Client: The target is gamma-glutamylcyclotransferase from Heliorestis.

Target sequence: MSILYFAYGSCMDKERLMEAGVIEEFELIGIGRIDGWRFCMNKRSGCRRYVWANVEKDEKSYVYGVLYQVSDRGHKYLDHREQYPEHYEKEYVTVKIEEHLYENVMIYVATAEYKCQAGLPTTQKYEIELNRGGASLPEPYRTQSLLKEIQRCQSYKK

Starting minibinder: SIRGKSREELEEILAYYLANEDFLMNPDYEDADEDDEDALTPEQVAFRREFFYEQIQRLEAALA

Predicted starting complex, target first:
Amino acid sequence: MSILYFAYGSCMDKERLMEAGVIEEFELIGIGRIDGWRFCMNKRSGCRRYVWANVEKDEKSYVYGVLYQVSDRGHKYLDHREQYPEHYEKEYVTVKIEEHLYENVMIYVATAEYKCQAGLPTTQKYEIELNRGGASLPEPYRTQSLLKEIQRCQSYKK
Amino acid sequence: SIRGKSREELEEILAYYLANEDFLMNPDYEDADEDDEDALTPEQVAFRREFFYEQIQRLEAALA
């Protein structure tokens, strides 16, 4: 059974999905927003050297991303890629695209064990994917939330 | 068409997968060293290879 999935990280990038051999499992619905969440680069990698994208509850914030309809095979790929349920767990949210509301949309949220308080950078490849996937996100979100958070975490590179 | 994609789009996807088969069948192209805990395990590599092989088969069937 297919699902609605909201991507706020590297899976916003269509080239990422093509390079993973899964793009045909994802149907683009559009760019949308979730309210009451904040974008952050604080999901710890398994090797503890890097961080990946995450979202956290924050009543005064919002996150833009890409809404997809995803096949059962695409969902299986995502769960494997996100190392669900150990690294990420699932939340179900409402996504707004213009005047339309899409309810019961799945997002991945970092588990407590895989949140990182220490300053860590992300990889160059991940930064490229976020920049490509985030290129069409609305301002000021793209600059003041997405790119600013990436710049903050990359300040920890040696 | 599958997932809102036209036959032409599916043909382009299949052509890309076939032209890049070595890359897609070897998902550990990243610069992970042997101490990198984010490197794919043998089981994860096997999953990705089988998944990708099935993607090609399914595209070929849809375009037959």

Consultant: All the structures and binding effects discussed here are computed predictions, not experimental measurements.

Client: What does F51Y do, in the binder's second helix?

Consultant: It is predicted to impair binding severely. F51 rests against target V22, R73 and Y77 and shares a backbone hydrogen bond with R73. Tyrosine adds only a hydroxyl, yet the variant has no reliable placement on the target. This parent may accommodate that polar tip poorly, though the contacts cannot show why.

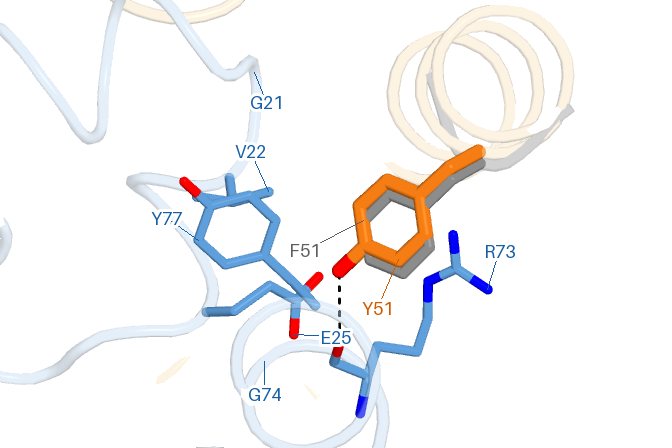
Binder mutation F51Y near target V22, R73 and Y77, with the old side chain gray, the new one orange and target residues blue. These views use one predicted model apiece and draw its polar contacts as dashes; the description keeps to bonds found in a majority of the models.

Client: What about K5M together with F51D?

Consultant: Predicted binding is greatly impaired, and the binding mode becomes uncertain. Binder K5, in the opening loop, lies against target E24 and hydrogen bonds to the backbone of target F26. Methionine removes its charge, while aspartate swaps the F51 ring for a small acid. Either could be responsible.

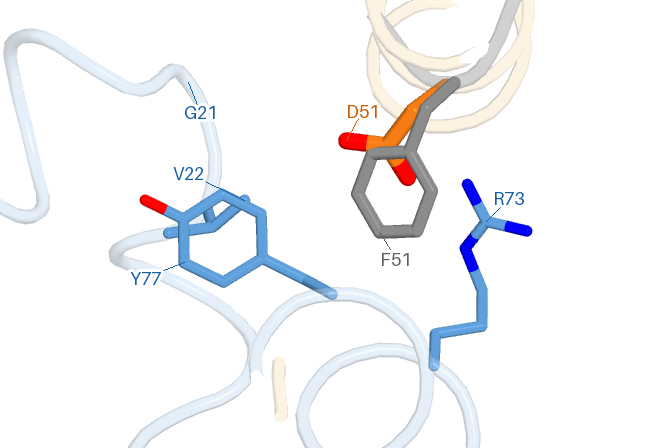
F51D laid onto the parent's pose, beside target V22, R73 and Y77.

Client: And Q44K, in the second helix?

Consultant: A large impairment of binding is predicted. Lysine touches target H80, as glutamine does. Binder R48 leaves H80 and gains a hydrogen bond to the target's E19 backbone, and binder L24 loses target A20. The added positive charge may be unwelcome, but these shifts do not clearly explain so large an effect.

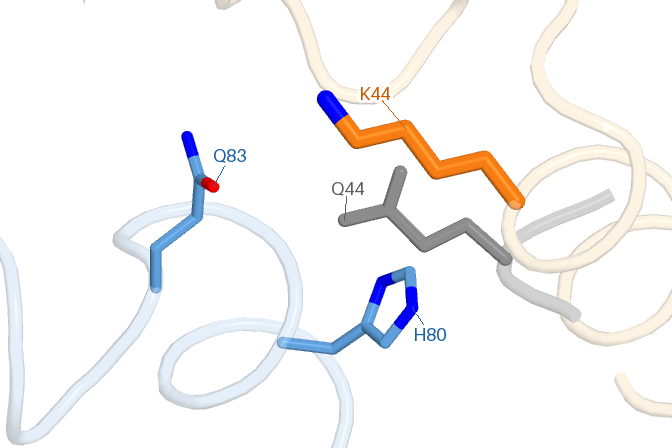
Q44K with target H80 and Q83.

Client: How does the step with F23K and F47H turn out?

Consultant: Predicted binding is essentially unchanged, so the parent stays. Binder position 23, in the first helix, has no consistent partner with either residue. In the second helix, F47 lies against target K76 and H80, and histidine retains only H80, perhaps enough for another flat ring. The L24 and R48 contacts lost with Q44K disappear here too, as does binder F51's contact with target Y77, so none seems essential.

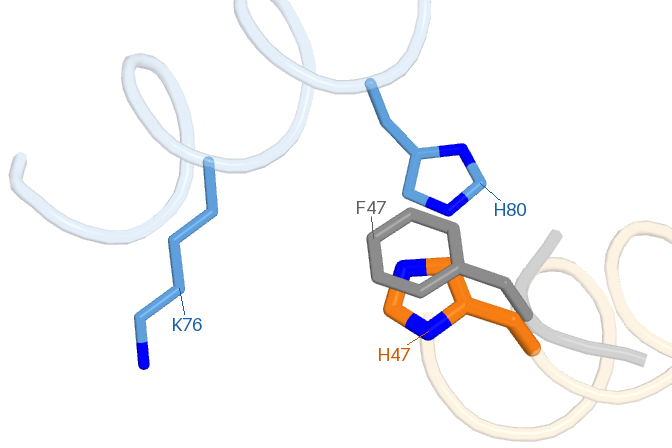
F47H with target K76 and H80.

Client: Does histidine behave the same way in F51H?

Consultant: Here it is predicted to impair binding sharply. No dependable complex emerges. Histidine is smaller and more polar than phenylalanine, and probably a poorer match for the nonpolar surfaces of target V22, Y77 and the stem of R73.

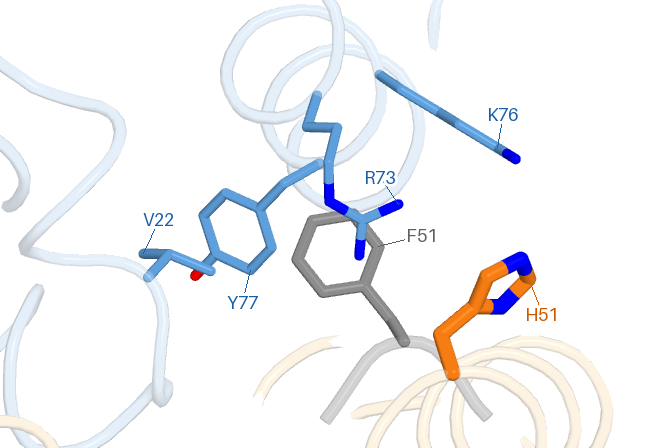
F51H laid onto the parent's pose, among target V22, R73, K76 and Y77.

Client: What happens with I13Q, in the first helix?

Consultant: The predictions show binding heavily impaired. Binder I13 nestles against target I23 and E24, whereas the glutamine variant cannot be positioned with confidence. An amide likely makes a poor substitute for hydrocarbon beside the target's isoleucine, and it might also disturb the binder's own fold.

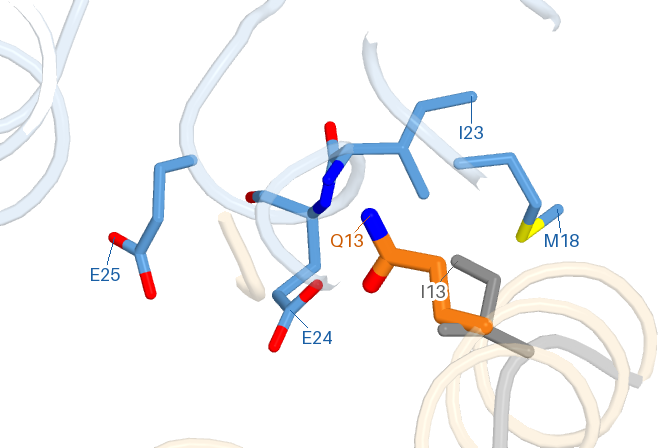
I13Q laid onto the parent's pose, near target M18, I23, E24 and E25.

Client: Suppose L24Y is combined with E54Y.

Consultant: That is predicted to impair binding markedly, leaving the arrangement of the complex in doubt. Binder L24, in the first helix, touches target A20, and binder E54, in the second, forms a salt bridge with target R73. One tyrosine adds bulk and the other removes a charge pair, but this step cannot separate their effects.

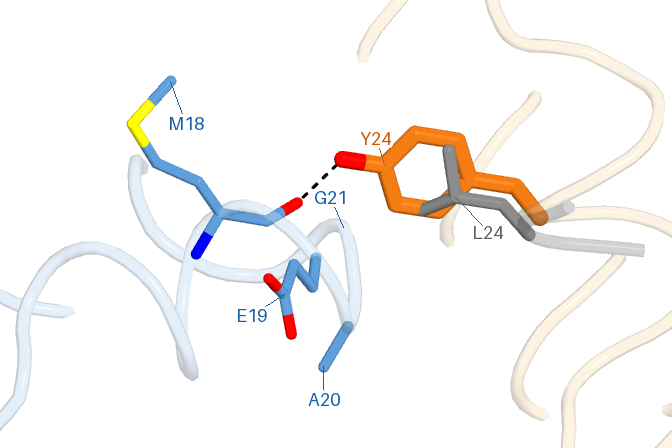
L24Y beside target M18, E19, A20 and G21.

Client: What about D38S, in the loop between the helices?

Consultant: It makes no appreciable difference to predicted binding and is not carried forward. Neither aspartate nor serine has a lasting contact with the target in this parent, which probably explains why the charge can go.

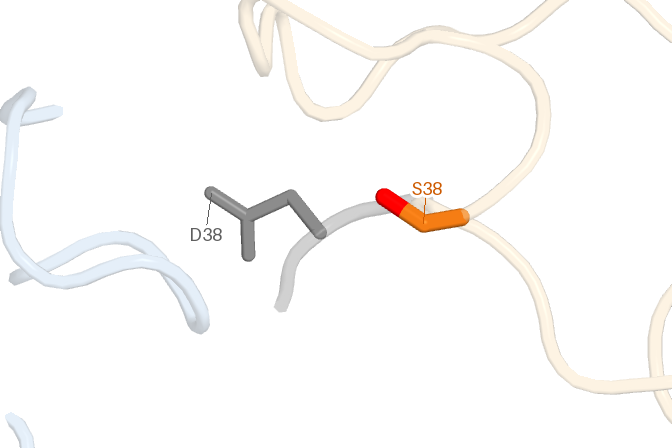
D38S with the old binder laid onto the new pose and no target residue close enough to be drawn.

Client: And Q55I, in the second helix?

Consultant: Binding is predicted to be strongly impaired. Binder Q55 hydrogen bonds to the target's G21 backbone and to E24, E25 and R73, and also leans against E25. Isoleucine's side chain can make no such bonds, and the variant finds no convincing position. A nonpolar group seems ill suited to this cluster of charges.

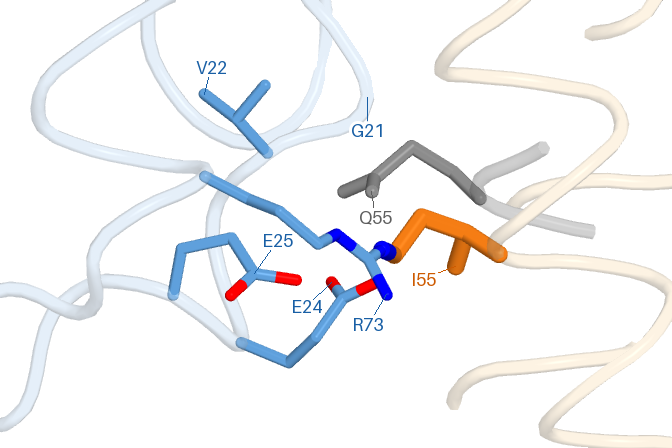
Q55I among target G21, V22, E24, E25 and R73.

Client: How does F47V fare?

Consultant: The prediction is a major impairment of binding, with no trustworthy bound structure. Valine is short and branched, so it may fail to reach target K76 and H80 as F47 does. Since histidine is tolerated alongside F23K, a ring's shape and reach may matter more here than hydrophobicity alone.

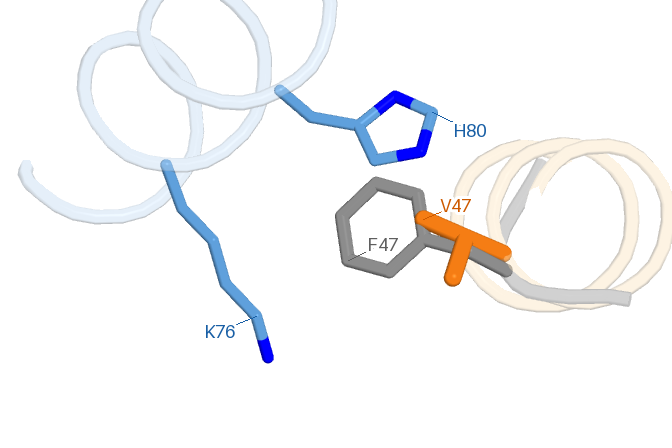
F47V laid onto the parent's pose, with target K76 and H80.

Client: What if E54Q and Q55N are made together?

Consultant: They are predicted to impair binding substantially, and the binder's placement is unresolved. E54Q neutralizes the salt-bridge partner of target R73. Q55N keeps the amide but shortens it by one carbon, which could misalign its hydrogen bonds to target G21, E24, E25 and R73. The share of each is unknown.

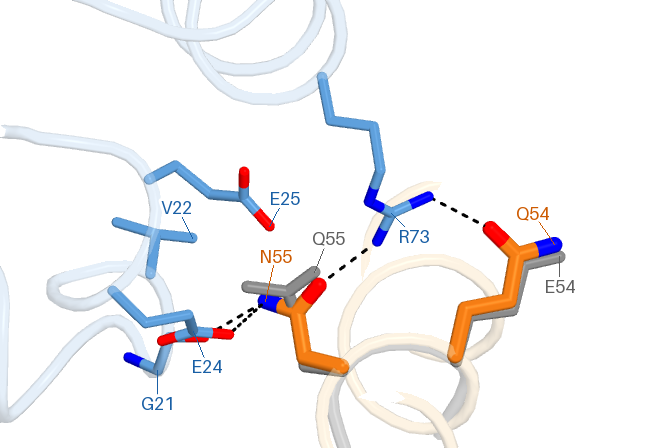
E54Q and Q55N near target G21, E24, E25 and R73.

Client: What does F51W do?

Consultant: Predicted binding is again severely impaired. Tryptophan still lies against target V22, R73 and Y77, reaches E25 and hydrogen bonds to the G21 backbone. However, the backbone bond to R73 goes, binder Y17 loses its bond to the target's I23 backbone, and binder L24 and R48 lose their contacts. The larger ring may nudge its neighbors out of register, so extra contacts need not mean a better fit.

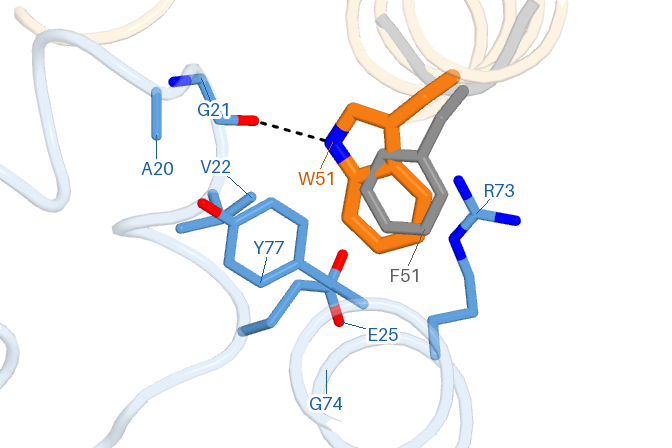
F51W with target G21, V22, E25, R73 and Y77.

Client: And Q55N paired with R48Q?

Consultant: This pair is predicted to impair binding greatly, with no clear binding mode. Binder R48 touches target H80 from the second helix, and glutamine is shorter and uncharged. That contact is expendable in the F23K and F47H step, which casts some suspicion on asparagine at 55, but neither mutation appears alone.

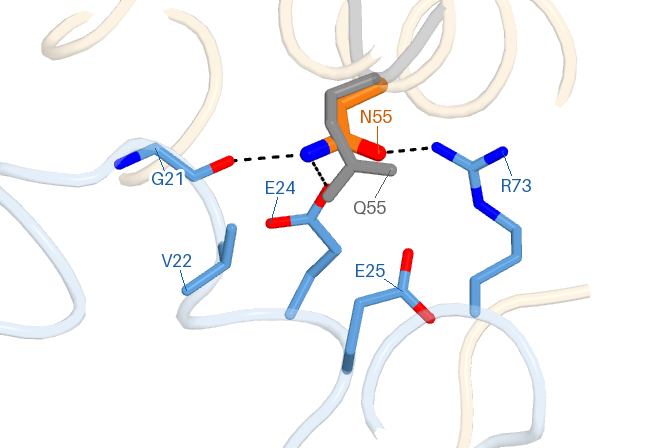
Q55N near target G21, V22, E24, E25 and R73.

Client: What about E54Q by itself?

Consultant: Alone, it is predicted to impair binding drastically. Glutamine is nearly the size of glutamate but cannot form a salt bridge with target R73, and the complex loses its definition. The negative charge therefore appears important. Its loss could also account for both earlier pairs that change binder E54.

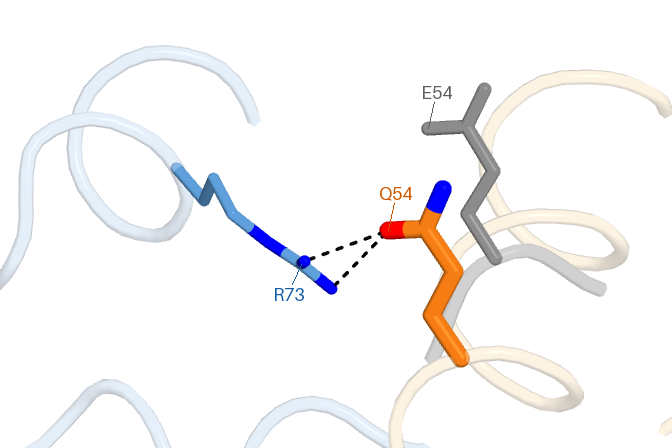
E54Q beside target R73.

Client: What is the outcome of Q55S?

Consultant: It is predicted to improve binding, and this variant becomes the parent. Serine keeps the hydrogen bonds to target E24 and R73, giving up the bond to G21 and the contacts with E25. Its hydroxyl can both donate and accept, and may serve those opposite charges with less crowding than an amide. That reading also fits the losses with nonpolar isoleucine and, less certainly, with asparagine.

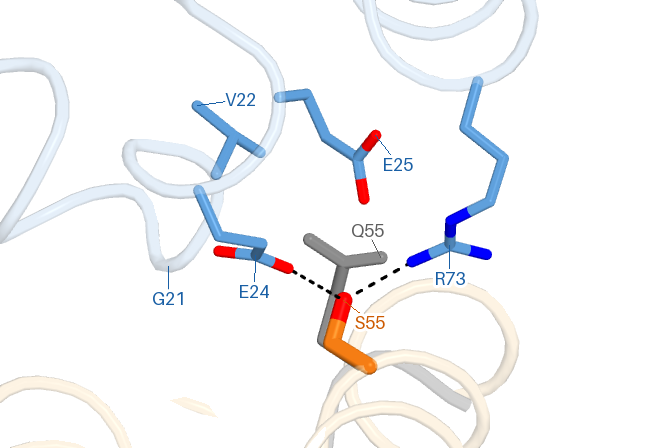
Q55S among target G21, V22, E24, E25 and R73.

Client: On that parent, what do R3M and A32G do?

Consultant: Together they are predicted to improve binding, and both are carried forward. Binder R3, in the opening loop, only grazes target E27, whereas methionine settles against target E25, Q69, V70 and S71. Binder R58 gains a salt bridge with target E25, while binder D36 loses touch with target C47. Position 32, in the connecting loop, has no regular partner before or after. Methionine's flexible, nonpolar chain is the likelier cause, but a contribution from glycine cannot be excluded.

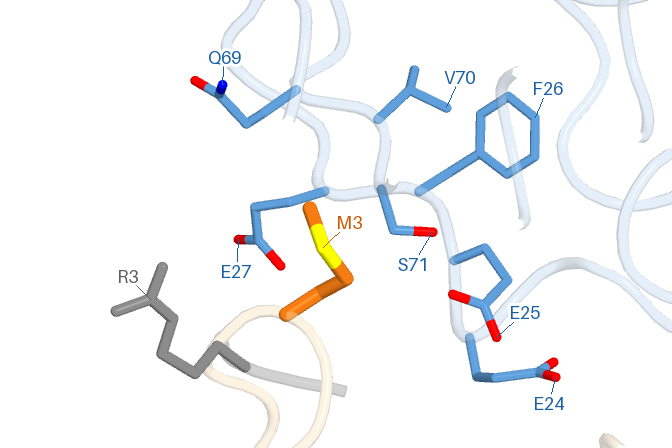
R3M near target E25, E27, Q69, V70 and S71.

Client: How about E54K with L59T, both in the second helix?

Consultant: Binding is predicted to be badly impaired. Lysine replaces the salt bridge to target R73 with a like charge that hardly reaches it. Threonine only brushes target E24, where leucine makes proper contact. A new salt bridge between binder D31 and target R16 does not compensate. The charge reversal is a plausible cause given E54Q, though L59T may add to it.

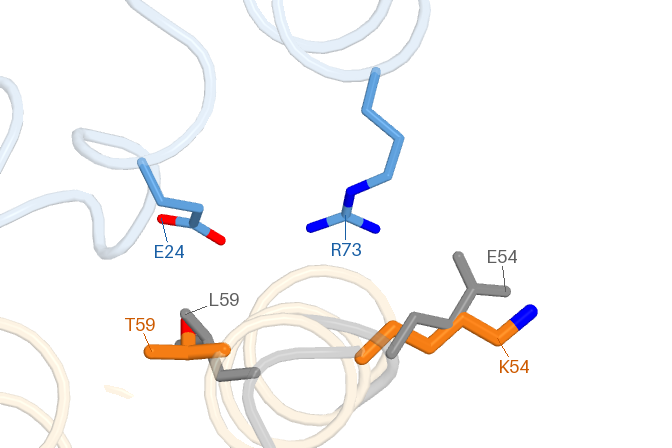
E54K and L59T with target E24 and R73.

Client: What does F51Y do on the present parent?

Consultant: This time predicted binding holds about level, and the parent keeps phenylalanine. Tyrosine preserves the contacts with target V22, R73 and Y77 and the backbone bond, and adds a hydrogen bond to the R73 backbone. Binder D31 also gains a salt bridge with target R81. The adopted mutations may make room for the hydroxyl or steady the complex enough to tolerate it. Either way, a mutation's effect depends on its parent.

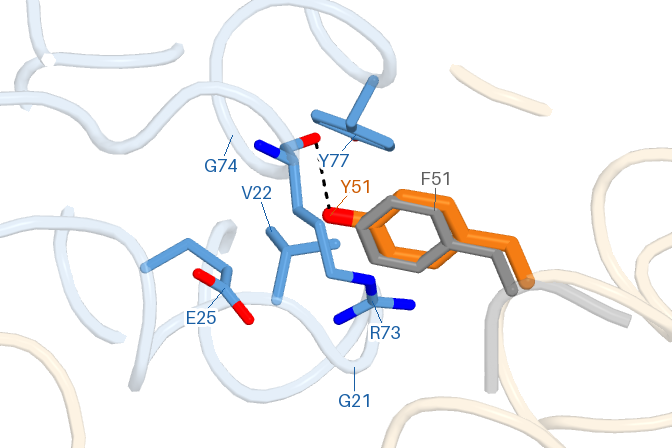
F51Y with target G21, V22, E25, R73 and Y77.

Client: And R58K, in the second helix?

Consultant: Predicted binding stays much the same, so arginine remains. Lysine keeps the salt bridge with target E25 and still sits near the like charge of target R73, though it no longer rests against that residue. The positive charge probably matters more than the group carrying it.

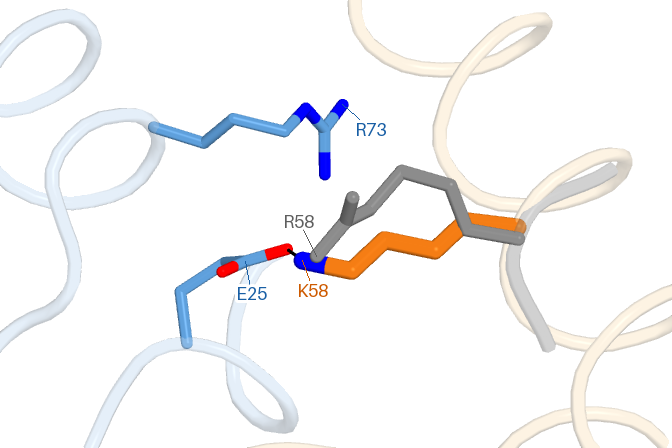
R58K with target E25 and R73.

Client: Which design comes out best overall?

Consultant: The one carrying Q55S, R3M and A32G, which is predicted to improve binding greatly over the start and has a confidently modelled interface.

Final sequence: SIMGKSREELEEILAYYLANEDFLMNPDYEDGDEDDEDALTPEQVAFRREFFYESIQRLEAALA

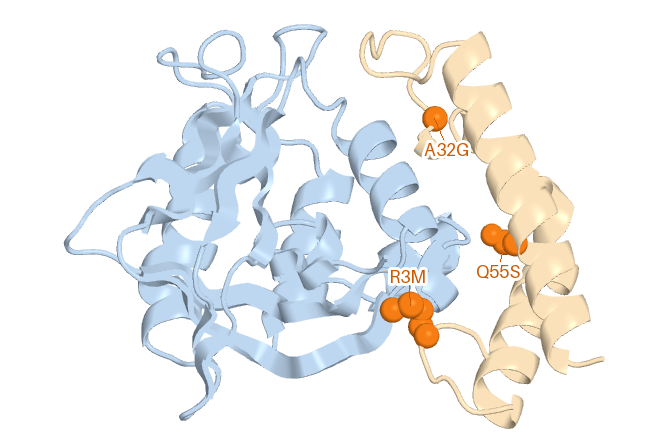
The final complex, with the target pale blue, the binder pale orange and the side chains that differ from the start as orange spheres.

Client: So what does this target want from a binder?

Consultant: The predictions favor a second helix organized around target R73. That means an acid at binder 54, phenylalanine at 51 against target V22 and Y77, and a small hydroxyl at 55 linking target E24 and R73. They also support a flat ring at 47 beside target H80, and either arginine or lysine at 58 facing target E25.

Elsewhere they favor nonpolar isoleucine at binder 13 against target I23 and, with credit shared with A32G, methionine at 3 against target E25 and Q69 to S71. Binder Y17, which hydrogen bonds along the target backbone from G21 to I23, looks worth keeping but is never varied. Binder D38 bonds to target S45, G46 and C47 in the final design, so its earlier tolerance of serine may no longer hold.

The predictions argue against neutralizing or reversing the charge at binder 54, and against isoleucine at 55, valine at 47, lysine at 44 and glutamine at 13. At 51 they disfavor histidine and tryptophan, and tolerate tyrosine only on the later parent.